Designing a minibinder for a charged and greasy site on a relaxase

The site posed a problem of mixed chemistry. Its helices displayed hydrophobic side chains right beside arginines, threonines and glutamines, with a tyrosine on a nearby loop. Burying greasy surface is generally favorable, but polar groups lose water when covered and need new partners in exchange.

The target was a relaxase, or possibly one domain of it, from an unclassified Candidatus Epulonipiscium: MENQIKQLTELQTQLRIYGRTKEIYVTFSKARNKDKFIRENYGAEGQVMLHETSKKYLNTYKKEHGSVPSSKEIKAILEGLQTNKAIKYEEYKNIKAERDEITRLHVNLQKIISPPNKQQTRTDVHEK

The starting design was a helical minibinder of 68 residues: MFELSEEHQERFEEAMEAFEAAFEQTGNPKIEKAYQAFYEGIMAMAKDPEEFEELFAVFLSMLEQLLQ

Modelled complex:
């Protein structure tokens, strides 16, 4: 589960990189003087390389899994996984708290039931 | 512009040391230039510090995979 969340989070970011760098990649590919384009556009070379790397990542993912889910699909899957993890963590905490409370009640009850010289609790002075 | 978390800074330094060793072994000067270009590309893309860290973490993962 944790490994799947990590992998899908990376996939989501790779898709974002791919989409955001596509325009500059296409512009660079069409540039007549590519060295001039890189000099004139801060981070352009890096973004072109990021596009190529993300494309390779996505192609590899497609080979291994048959398809690449959309960003929307990945977001939905991640929200479900993260929610389930949070729910299971809260269930663990609640079970532990209940166990601890039962333990405290059990100990306290033992102290009341088995005092050295007392077997019963008198209710408030003949009352009723 | 953006500052890295201490964890990511340590991973980055470790990866750079490994790449420097591999670069000497392979004689590939393109790795160092690619490294700087990736960093600058991420700086140009990121909208805020959180996104910078997110993009940089993916970059670190890609970098670590290249060392295999």
């Amino acid at each position: 589960m944790e490994n799947q969340i990590k992998q899908l989070t990376e996939l989501q970011t790779q898709l974002r990189i791919y989409g955001r760098t596509k325009e500059i990649y296409v512009t660079f590919s069409k540039a007549r003087n590519k060295d001039k384009f890189i000099r004139e556009n801060y981070g352009a070379e890096g973004q072109v390389m990021l596009h190529e790397t993300s494309k390779k990542y996505l192609n590899t993912y497609k080979k291994e899994h048959g398809s690449v889910p959309s960003s929307k699909e990945i977001k939905a899957i991640l929200e479900g996984l993260q929610t389930n993890k949070a729910i299971k963590y809260e269930e663990y905490k609640n079970i532990k708290a209940e166990r601890d409370e039962i333990t405290r009640l059990h100990v306290n009850l033992q102290k009341i039931i088995s005092p050295p010289n007392k077997q019963q609790t008198r209710t408030d002075v003949h009352e009723k | 512009m953006f500052e890295l978390s201490e964890e990511h800074q340590e991973r980055f330094e470790e990866a750079m040391e490994a790449f420097e060793a591999a670069f000497e072994q392979t004689g590939n000067p393109k790795i160092e230039k690619a490294y700087q270009a990736f960093y600058e590309g991420i700086m140009a893309m990121a909208k805020d510090p959180e996104e910078f860290e997110e993009l940089f973490a993916v970059f670190l993962s890609m970098l670590e995979q290249l060392l295999q």

Every structure and binding outcome here was computed, and none was measured.

In the starting model, the binder's helix 2 lay against target Tyr42, Glu45, Met49 and Leu50. On its helix 3, Glu51 and Glu54 formed salt bridges with target arginines, Leu55 and Val58 covered target Ile17, and Met62 met target Thr53. Each variant was built from and compared with the best design up to that point, called the working design.

The first variant paired Ala34 to Phe with Phe38 to Tyr on helix 2: by prediction, probably a neutral change. Phe34 rested on target Met49, which alanine had only grazed. Tyr38 kept the old ring's contacts with target Met49 and Leu50 and added a hydrogen bond to target Thr53. The extra contacts brought no clear gain, perhaps because burying a hydroxyl costs about what its bond repays. The starting design stayed.

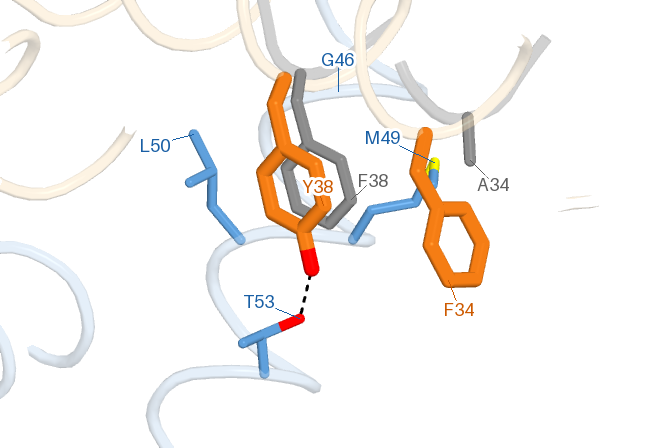
Ala34 to Phe and Phe38 to Tyr, with old side chains in gray, new ones in orange, and target Met49, Leu50 and Thr53 in blue. Each close-up shows one of several predicted models, with close polar atoms joined by dashes; the description keeps to bonds found in a majority of the models.

Following Glu51 to Gln on helix 3, the complex showed impaired binding in the prediction. The glutamate had formed salt bridges with target Arg16 and Arg20, whereas the variant could not be placed reliably on the target. Glutamine has nearly the same shape but no charge, so lost attraction was the likely cause. The swap was dropped.

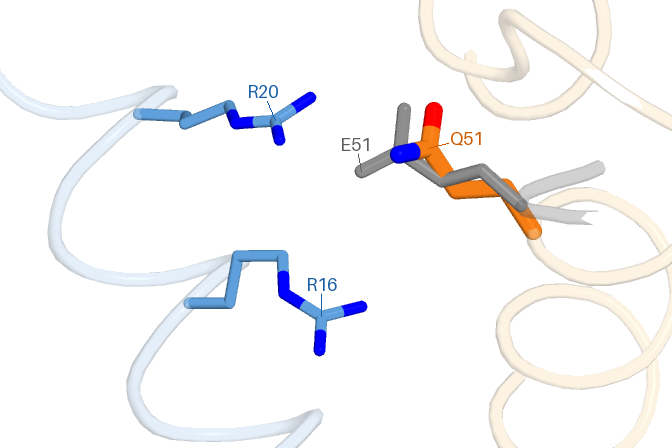
Glu51 to Gln, laid onto the earlier pose beside target Arg16 and Arg20.

For predicted binding, the combination of Ala37 to Val, Ile42 to Thr and Glu54 to Asp was detrimental. On helix 2, Ala37 had touched target Glu45 and Ile42 had skimmed target Leu50, while Glu54 on helix 3 had paired with target Arg16. No dependable arrangement emerged, so the loss could not be assigned to any one swap. None was kept.

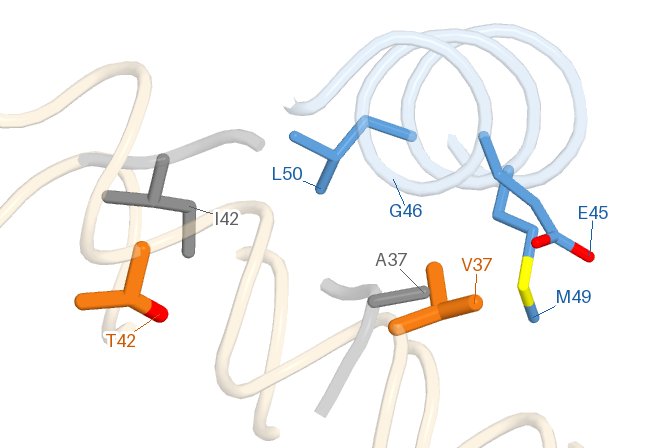
Ala37 to Val and Ile42 to Thr, with target Glu45, Gly46, Met49 and Leu50.

Next came Lys47 to Tyr with Val58 to Ile: probably a worse binder, as modelled. Lys47, in a binder loop, had sat near the similarly positive target Arg20, and Val58 had nestled against target Thr13 and Ile17. Either larger side chain might have been hard to accommodate, but the binding geometry was too uncertain to tell. The working design was unchanged.

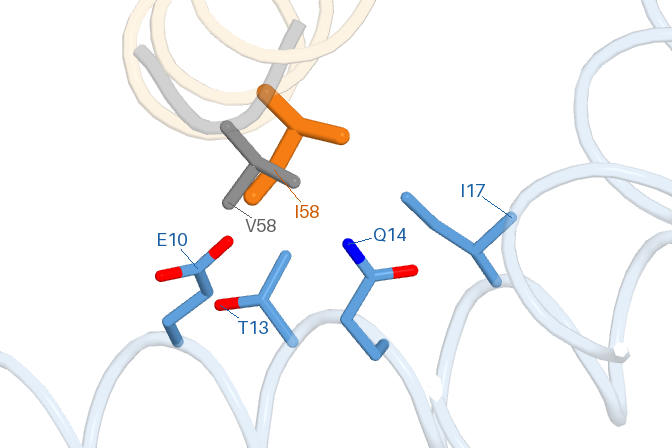
Val58 to Ile among target Glu10, Thr13, Gln14 and Ile17.

After Glu51 to Asp, the complex showed improved predicted binding. The shorter acid kept the salt bridge to target Arg20 and gave up the one to target Arg16. The binder shifted, bringing its Glu54 against target Thr13 and its Val58 against target Leu50 and Thr53, while its Phe38 left target Met49 and Leu50. Holding the charge on a shorter tether may have let helix 3 seat better. This became the working design.

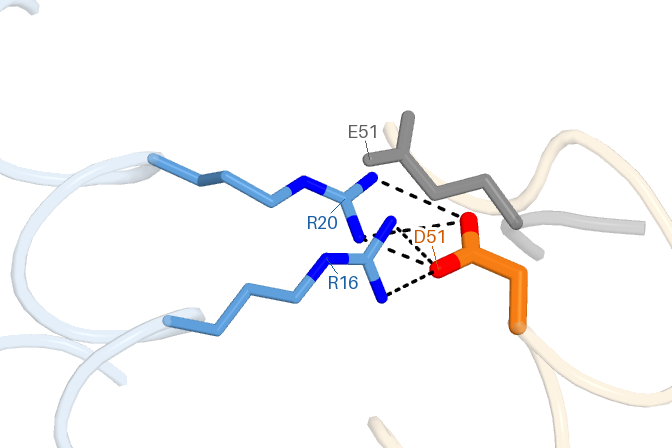
Glu51 to Asp beside target Arg16 and Arg20, with the old binder laid onto the new pose.

As far as modelled binding went, Glu17 to Arg, Glu40 to Gln and Glu54 to Asp were together beneficial. Binder position 17, on helix 1, made no lasting contact either way. As the pose adjusted, Gln40 traded the glutamate's contact with target Tyr42 for one with target Gly43 and a hydrogen bond to the backbone of target Gly46. Asp54 retained the bridge to target Arg16 and added a hydrogen bond to target Thr13 and contact with target Ile17. The same Asp54 swap had appeared in a losing combination, so its own share was uncertain. All three were carried forward.

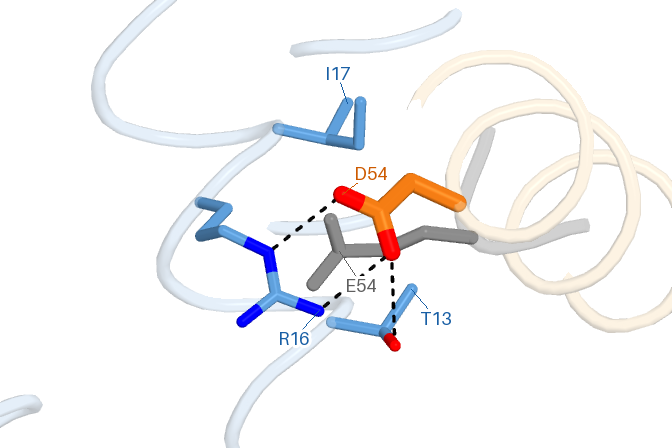
Glu54 to Asp with target Thr13, Arg16 and Ile17, the old binder overlaid on the new pose.

Met43 to Ile with Val58 to His: probably a far worse binder, according to the calculation. Binder position 43 only brushed target Tyr42 before and after. Val58 had fitted among target Gln14, Ile17, Leu50 and Thr53, but His58 leaned on target Thr13 instead, and the displaced binder lost its Gln40 hydrogen bond. A bulky polar ring plausibly suited this largely greasy spot poorly, though it was not tested alone. Both swaps were discarded.

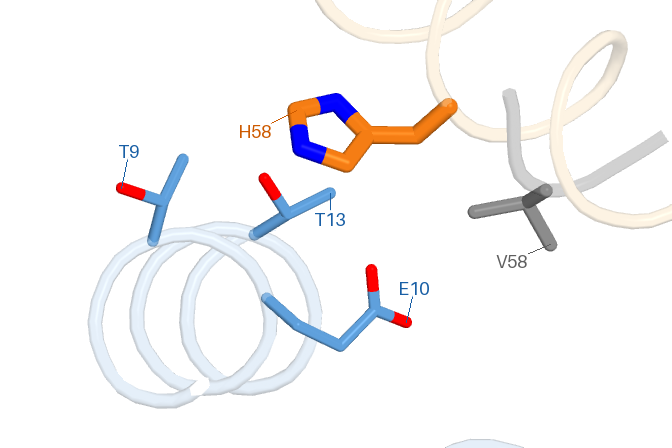
Val58 to His near target Thr9, Glu10 and Thr13, with the old binder laid onto the new pose.

Following Gln9 to Arg and Ser61 to Thr, computed binding improved. Binder position 9, on helix 1, had no steady partner in either form. On helix 3, Thr61 preserved serine's hydrogen bond to target Gln14 and, in a shifted pose, also reached target Thr53 and Tyr57. Adding a methyl while keeping the hydroxyl offered a reasonable explanation, although a contribution from Arg9 could not be excluded. Both entered the working design.

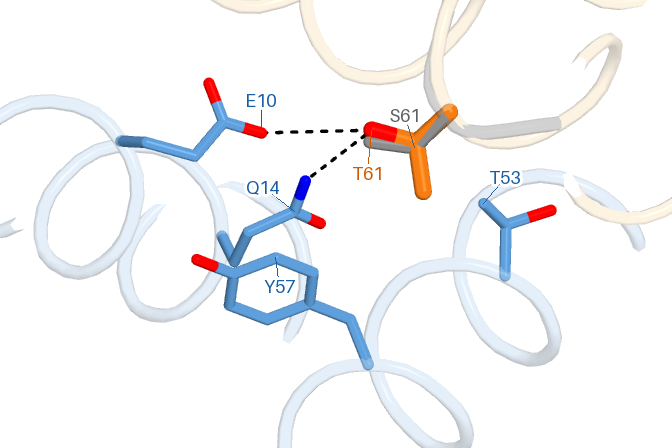
Ser61 to Thr with target Glu10, Gln14, Thr53 and Tyr57.

For expected binding, Asp51 to Asn was strongly detrimental. The salt bridge to target Arg20 became an ordinary hydrogen bond, and binder Gln40 lost its hold on target Gly43 and Gly46. Since asparagine closely matches aspartate in size, this pointed to the charge itself, as the earlier glutamine had. Asp51 stayed.

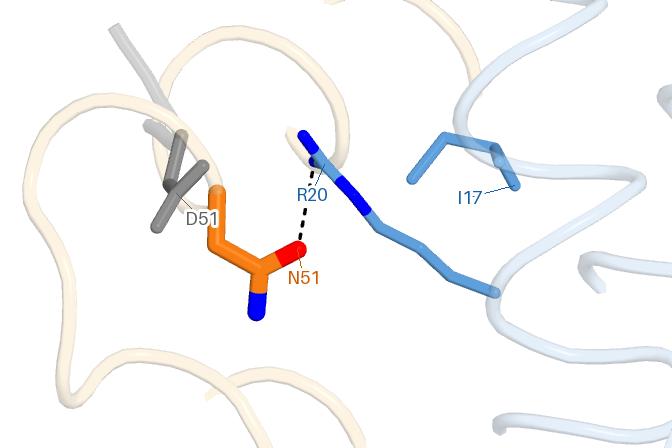
Asp51 to Asn beside target Ile17 and Arg20.

Another variant combined Ala44 to Tyr, Met45 to Asn and Glu50 to Gln: probably a neutral change in the model. Ala44 had grazed target Gln47, and Tyr44 found no steady partner. Met45 had lain against target Arg20 and Thr21, bonding to the arginine through its backbone, whereas Asn45 only skimmed target Arg20 and Gln47. Gln50 came just within reach of target Arg16. A new contact between binder Phe59 and target Leu50 may have helped offset the losses. The swaps were not adopted.

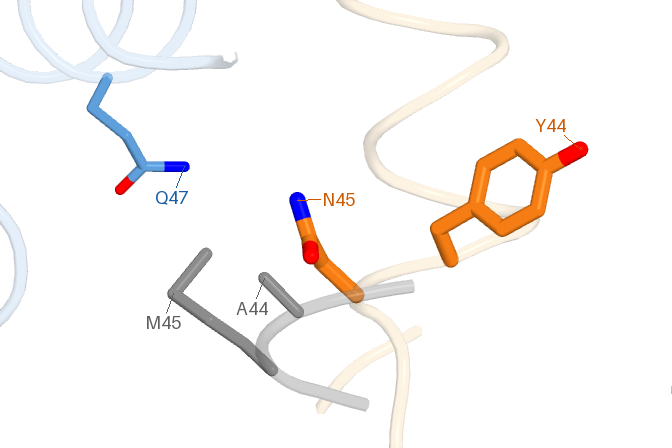
Met45 to Asn and Ala44 to Tyr near target Gln47, with the old binder overlaid on the new pose.

After Asp54 to Phe, the complex showed greatly impaired predicted binding. The ring still touched target Thr13, Arg16 and Ile17, but it could supply neither the hydrogen bond to the threonine nor the salt bridge to the arginine, and the binder moved. Hydrophobic contact was apparently a poor substitute for those polar bonds. The swap was rejected.

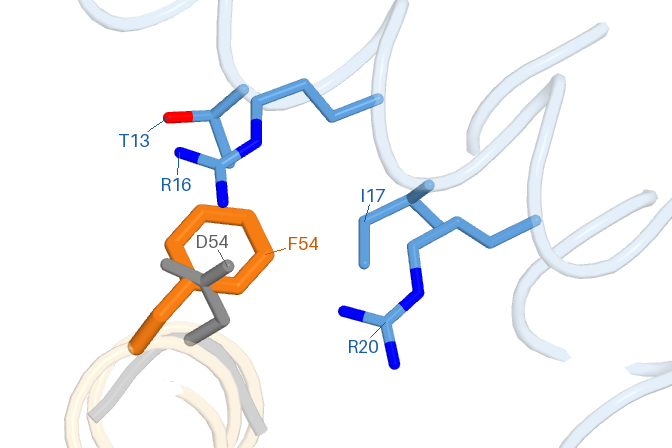
Asp54 to Phe with target Thr13, Arg16, Ile17 and Arg20, the old binder laid onto the new pose.

In terms of computed binding, the helix 2 set of Gly41 to Val, Ala44 to Tyr and Met45 to Asn was beneficial. Gly41 had scarcely reached target Leu50, while Val41 settled on target Gly43 and Gly46, whose lack of side chains leaves room for a neighbor. In the new pose, Tyr44 met target Tyr42. Asn45 kept the backbone bond to target Arg20 and added hydrogen bonds to target Gln47 and the backbone of target Tyr42. Tyr44 and Asn45 had brought no gain alongside Gln50, which suggested that Val41 helped position them, though no variant isolated it. All three joined the working design.

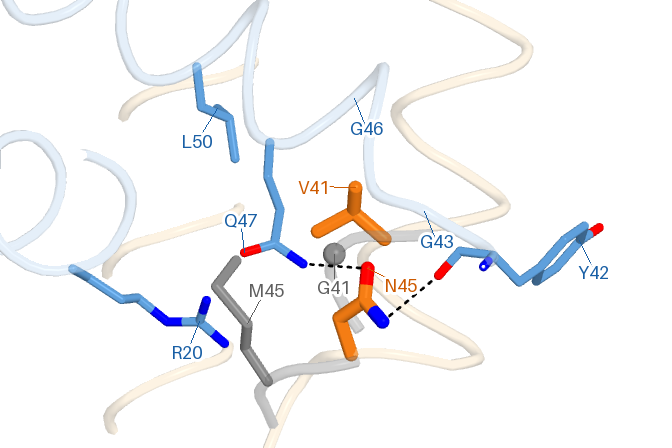
Met45 to Asn and Gly41 to Val among target Arg20, Tyr42, Gly43, Gly46 and Gln47, with the old binder laid onto the new pose.

Asp51 to Trp: by prediction, probably a much worse binder. The indole spread over target Arg16, Ile17 and Arg20 in place of the salt bridge. Binder Asp48 picked up target Arg20, but binder Asn45 lost its bonds to that arginine and to target Gln47. Neither a broader surface nor a neighboring acid seemed able to replace the charge at position 51, and the aspartate was retained.

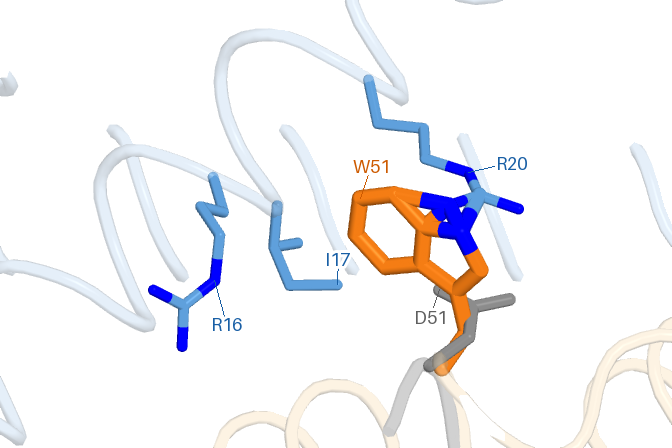
Asp51 to Trp with target Arg16, Ile17 and Arg20, the old binder overlaid on the new pose.

Following Val58 to Lys, modelled binding was severely impaired. Valine had sat against target Ile17, Leu50 and Thr53, and with lysine there was no trustworthy placement of the binder. The likely difficulty was putting a long, charged side chain into a snug and mostly nonpolar space. Val58 remained.

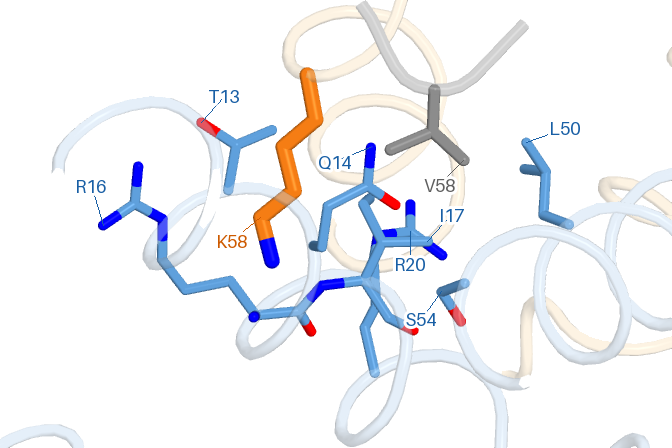
Val58 to Lys, laid onto the earlier pose near target Thr13, Gln14, Ile17 and Leu50.

For predicted binding, Ala46 to Gly, Asp54 to Tyr and Met62 to Leu were together highly detrimental. Ala46, in the binder's loop, had lightly touched target Arg20, Asp54 had bonded to target Thr13 and Arg16, and Met62 had covered target Met49, Leu50 and Thr53. The new contacts could not be established. Losing the acid would fit the Phe54 result, but the other swaps may also have hurt. None was carried forward.

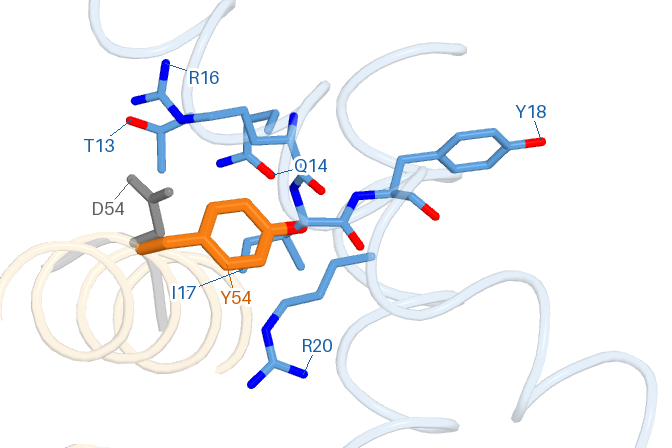
Asp54 to Tyr, laid onto the earlier pose near target Thr13, Arg16, Ile17 and Arg20.

On helix 3, Asp51 to Glu, Asp54 to Ala and Ala57 to Val came together: probably a far worse binder, as computed. The variant lengthened the acid facing target Arg20, removed the one facing target Arg16, and enlarged a residue that had just brushed target Thr13. It yielded no reliable pose. Disturbing both salt bridges was a plausible cause, though the effects were inseparable, and the working design stood.

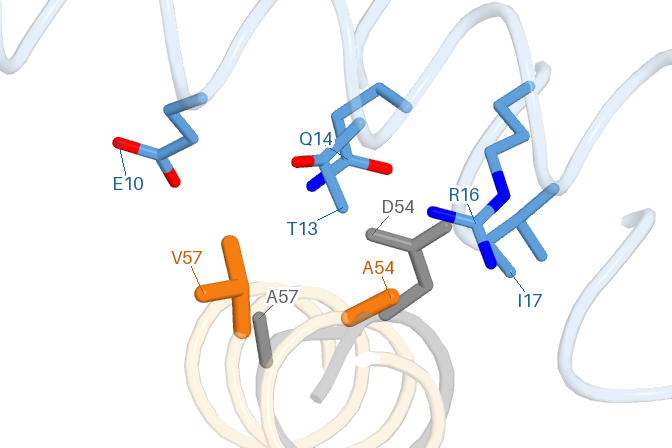
Asp54 to Ala and Ala57 to Val with target Glu10, Thr13, Gln14, Arg16 and Ile17.

After Gln40 to Arg, Asn45 to Gly and Asp54 to Val, the complex showed much weaker predicted binding. Arg40 touched target Tyr42 as glutamine had, but Gly45 kept none of asparagine's hydrogen bonds. Val54 lay against target Thr13, Arg16 and Ile17 without the acid's polar bonds. In the shifted pose, binder Glu50 paired with target Arg16, apparently too little to compensate. The variant was set aside.

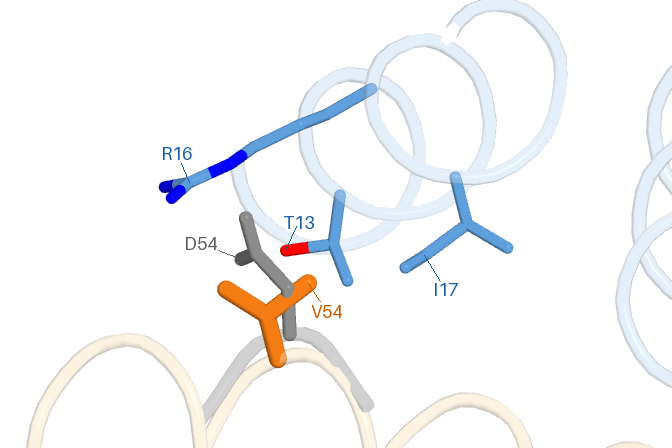
Asp54 to Val beside target Thr13, Arg16 and Ile17.

As far as expected binding went, the binder swaps Met16 to Arg, Lys30 to Arg and Leu55 to Ala were strongly detrimental. The first two, on helices 1 and 2, had no lasting target contact before or after. Leu55 had covered target Ile17, which alanine hardly reached. The binder shifted, and its Asn45 lost the backbone bond to target Arg20. Reduced hydrophobic cover was the most direct explanation, although the arginines could have affected the binder's fold or charge. These swaps were dropped.

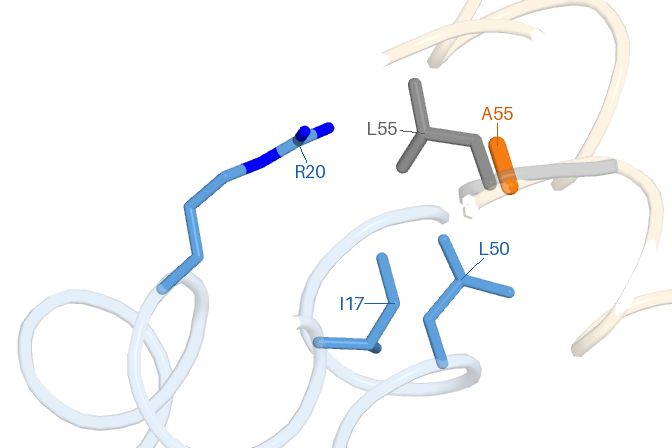
Leu55 to Ala with target Ile17, Arg20 and Leu50.

The best design overall carried Gln9 to Arg, Glu17 to Arg, Glu40 to Gln, Gly41 to Val, Ala44 to Tyr, Met45 to Asn, Glu51 to Asp, Glu54 to Asp and Ser61 to Thr. It was predicted to bind far better than the starting design, with a confidently modelled interface.

Its sequence was: MFELSEEHRERFEEAMRAFEAAFEQTGNPKIEKAYQAFYQVIMYNAKDPEDFEDLFAVFLTMLEQLLQ

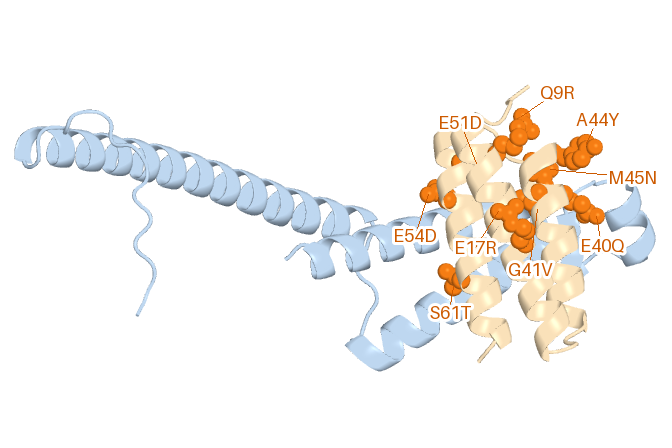
The whole final complex, with the target in pale blue, the binder in pale orange, and side chains that differ from the start as orange spheres.

Against this target, the predictions favored short acids on the binder's helix 3, with Asp51 facing target Arg20 and Asp54 facing target Arg16 and Thr13. The evidence was clearest at position 51, where aspartate beat glutamate and each acid beat its matching amide. Beside the acids, the favored design used nonpolar Leu55, Val58, Phe59 and Met62 to cover the patch formed by target Ile17, Met49, Leu50 and Thr53. Binder Thr61 combined packing with a hydrogen bond to target Gln14.

On helix 2, the predictions favored a cooperating group: compact Val41 against the target's glycines, aromatic Tyr44 against target Tyr42, and polar Asn45 bonding to target Gln47 and nearby backbone. At the edges, binder Lys33 paired with target Glu45 and binder Gln65 bonded to the backbone of target Thr53, though neither was varied.

The predictions argued against neutral or aromatic replacements for the binder's acids at 51 and 54, and against a long charged residue at 58. Less certainly, because the swaps came in combinations, they also disfavored other enlargements of Val58 and the trimming of Leu55. Added contact surface did not make up for the loss of a well-placed charge.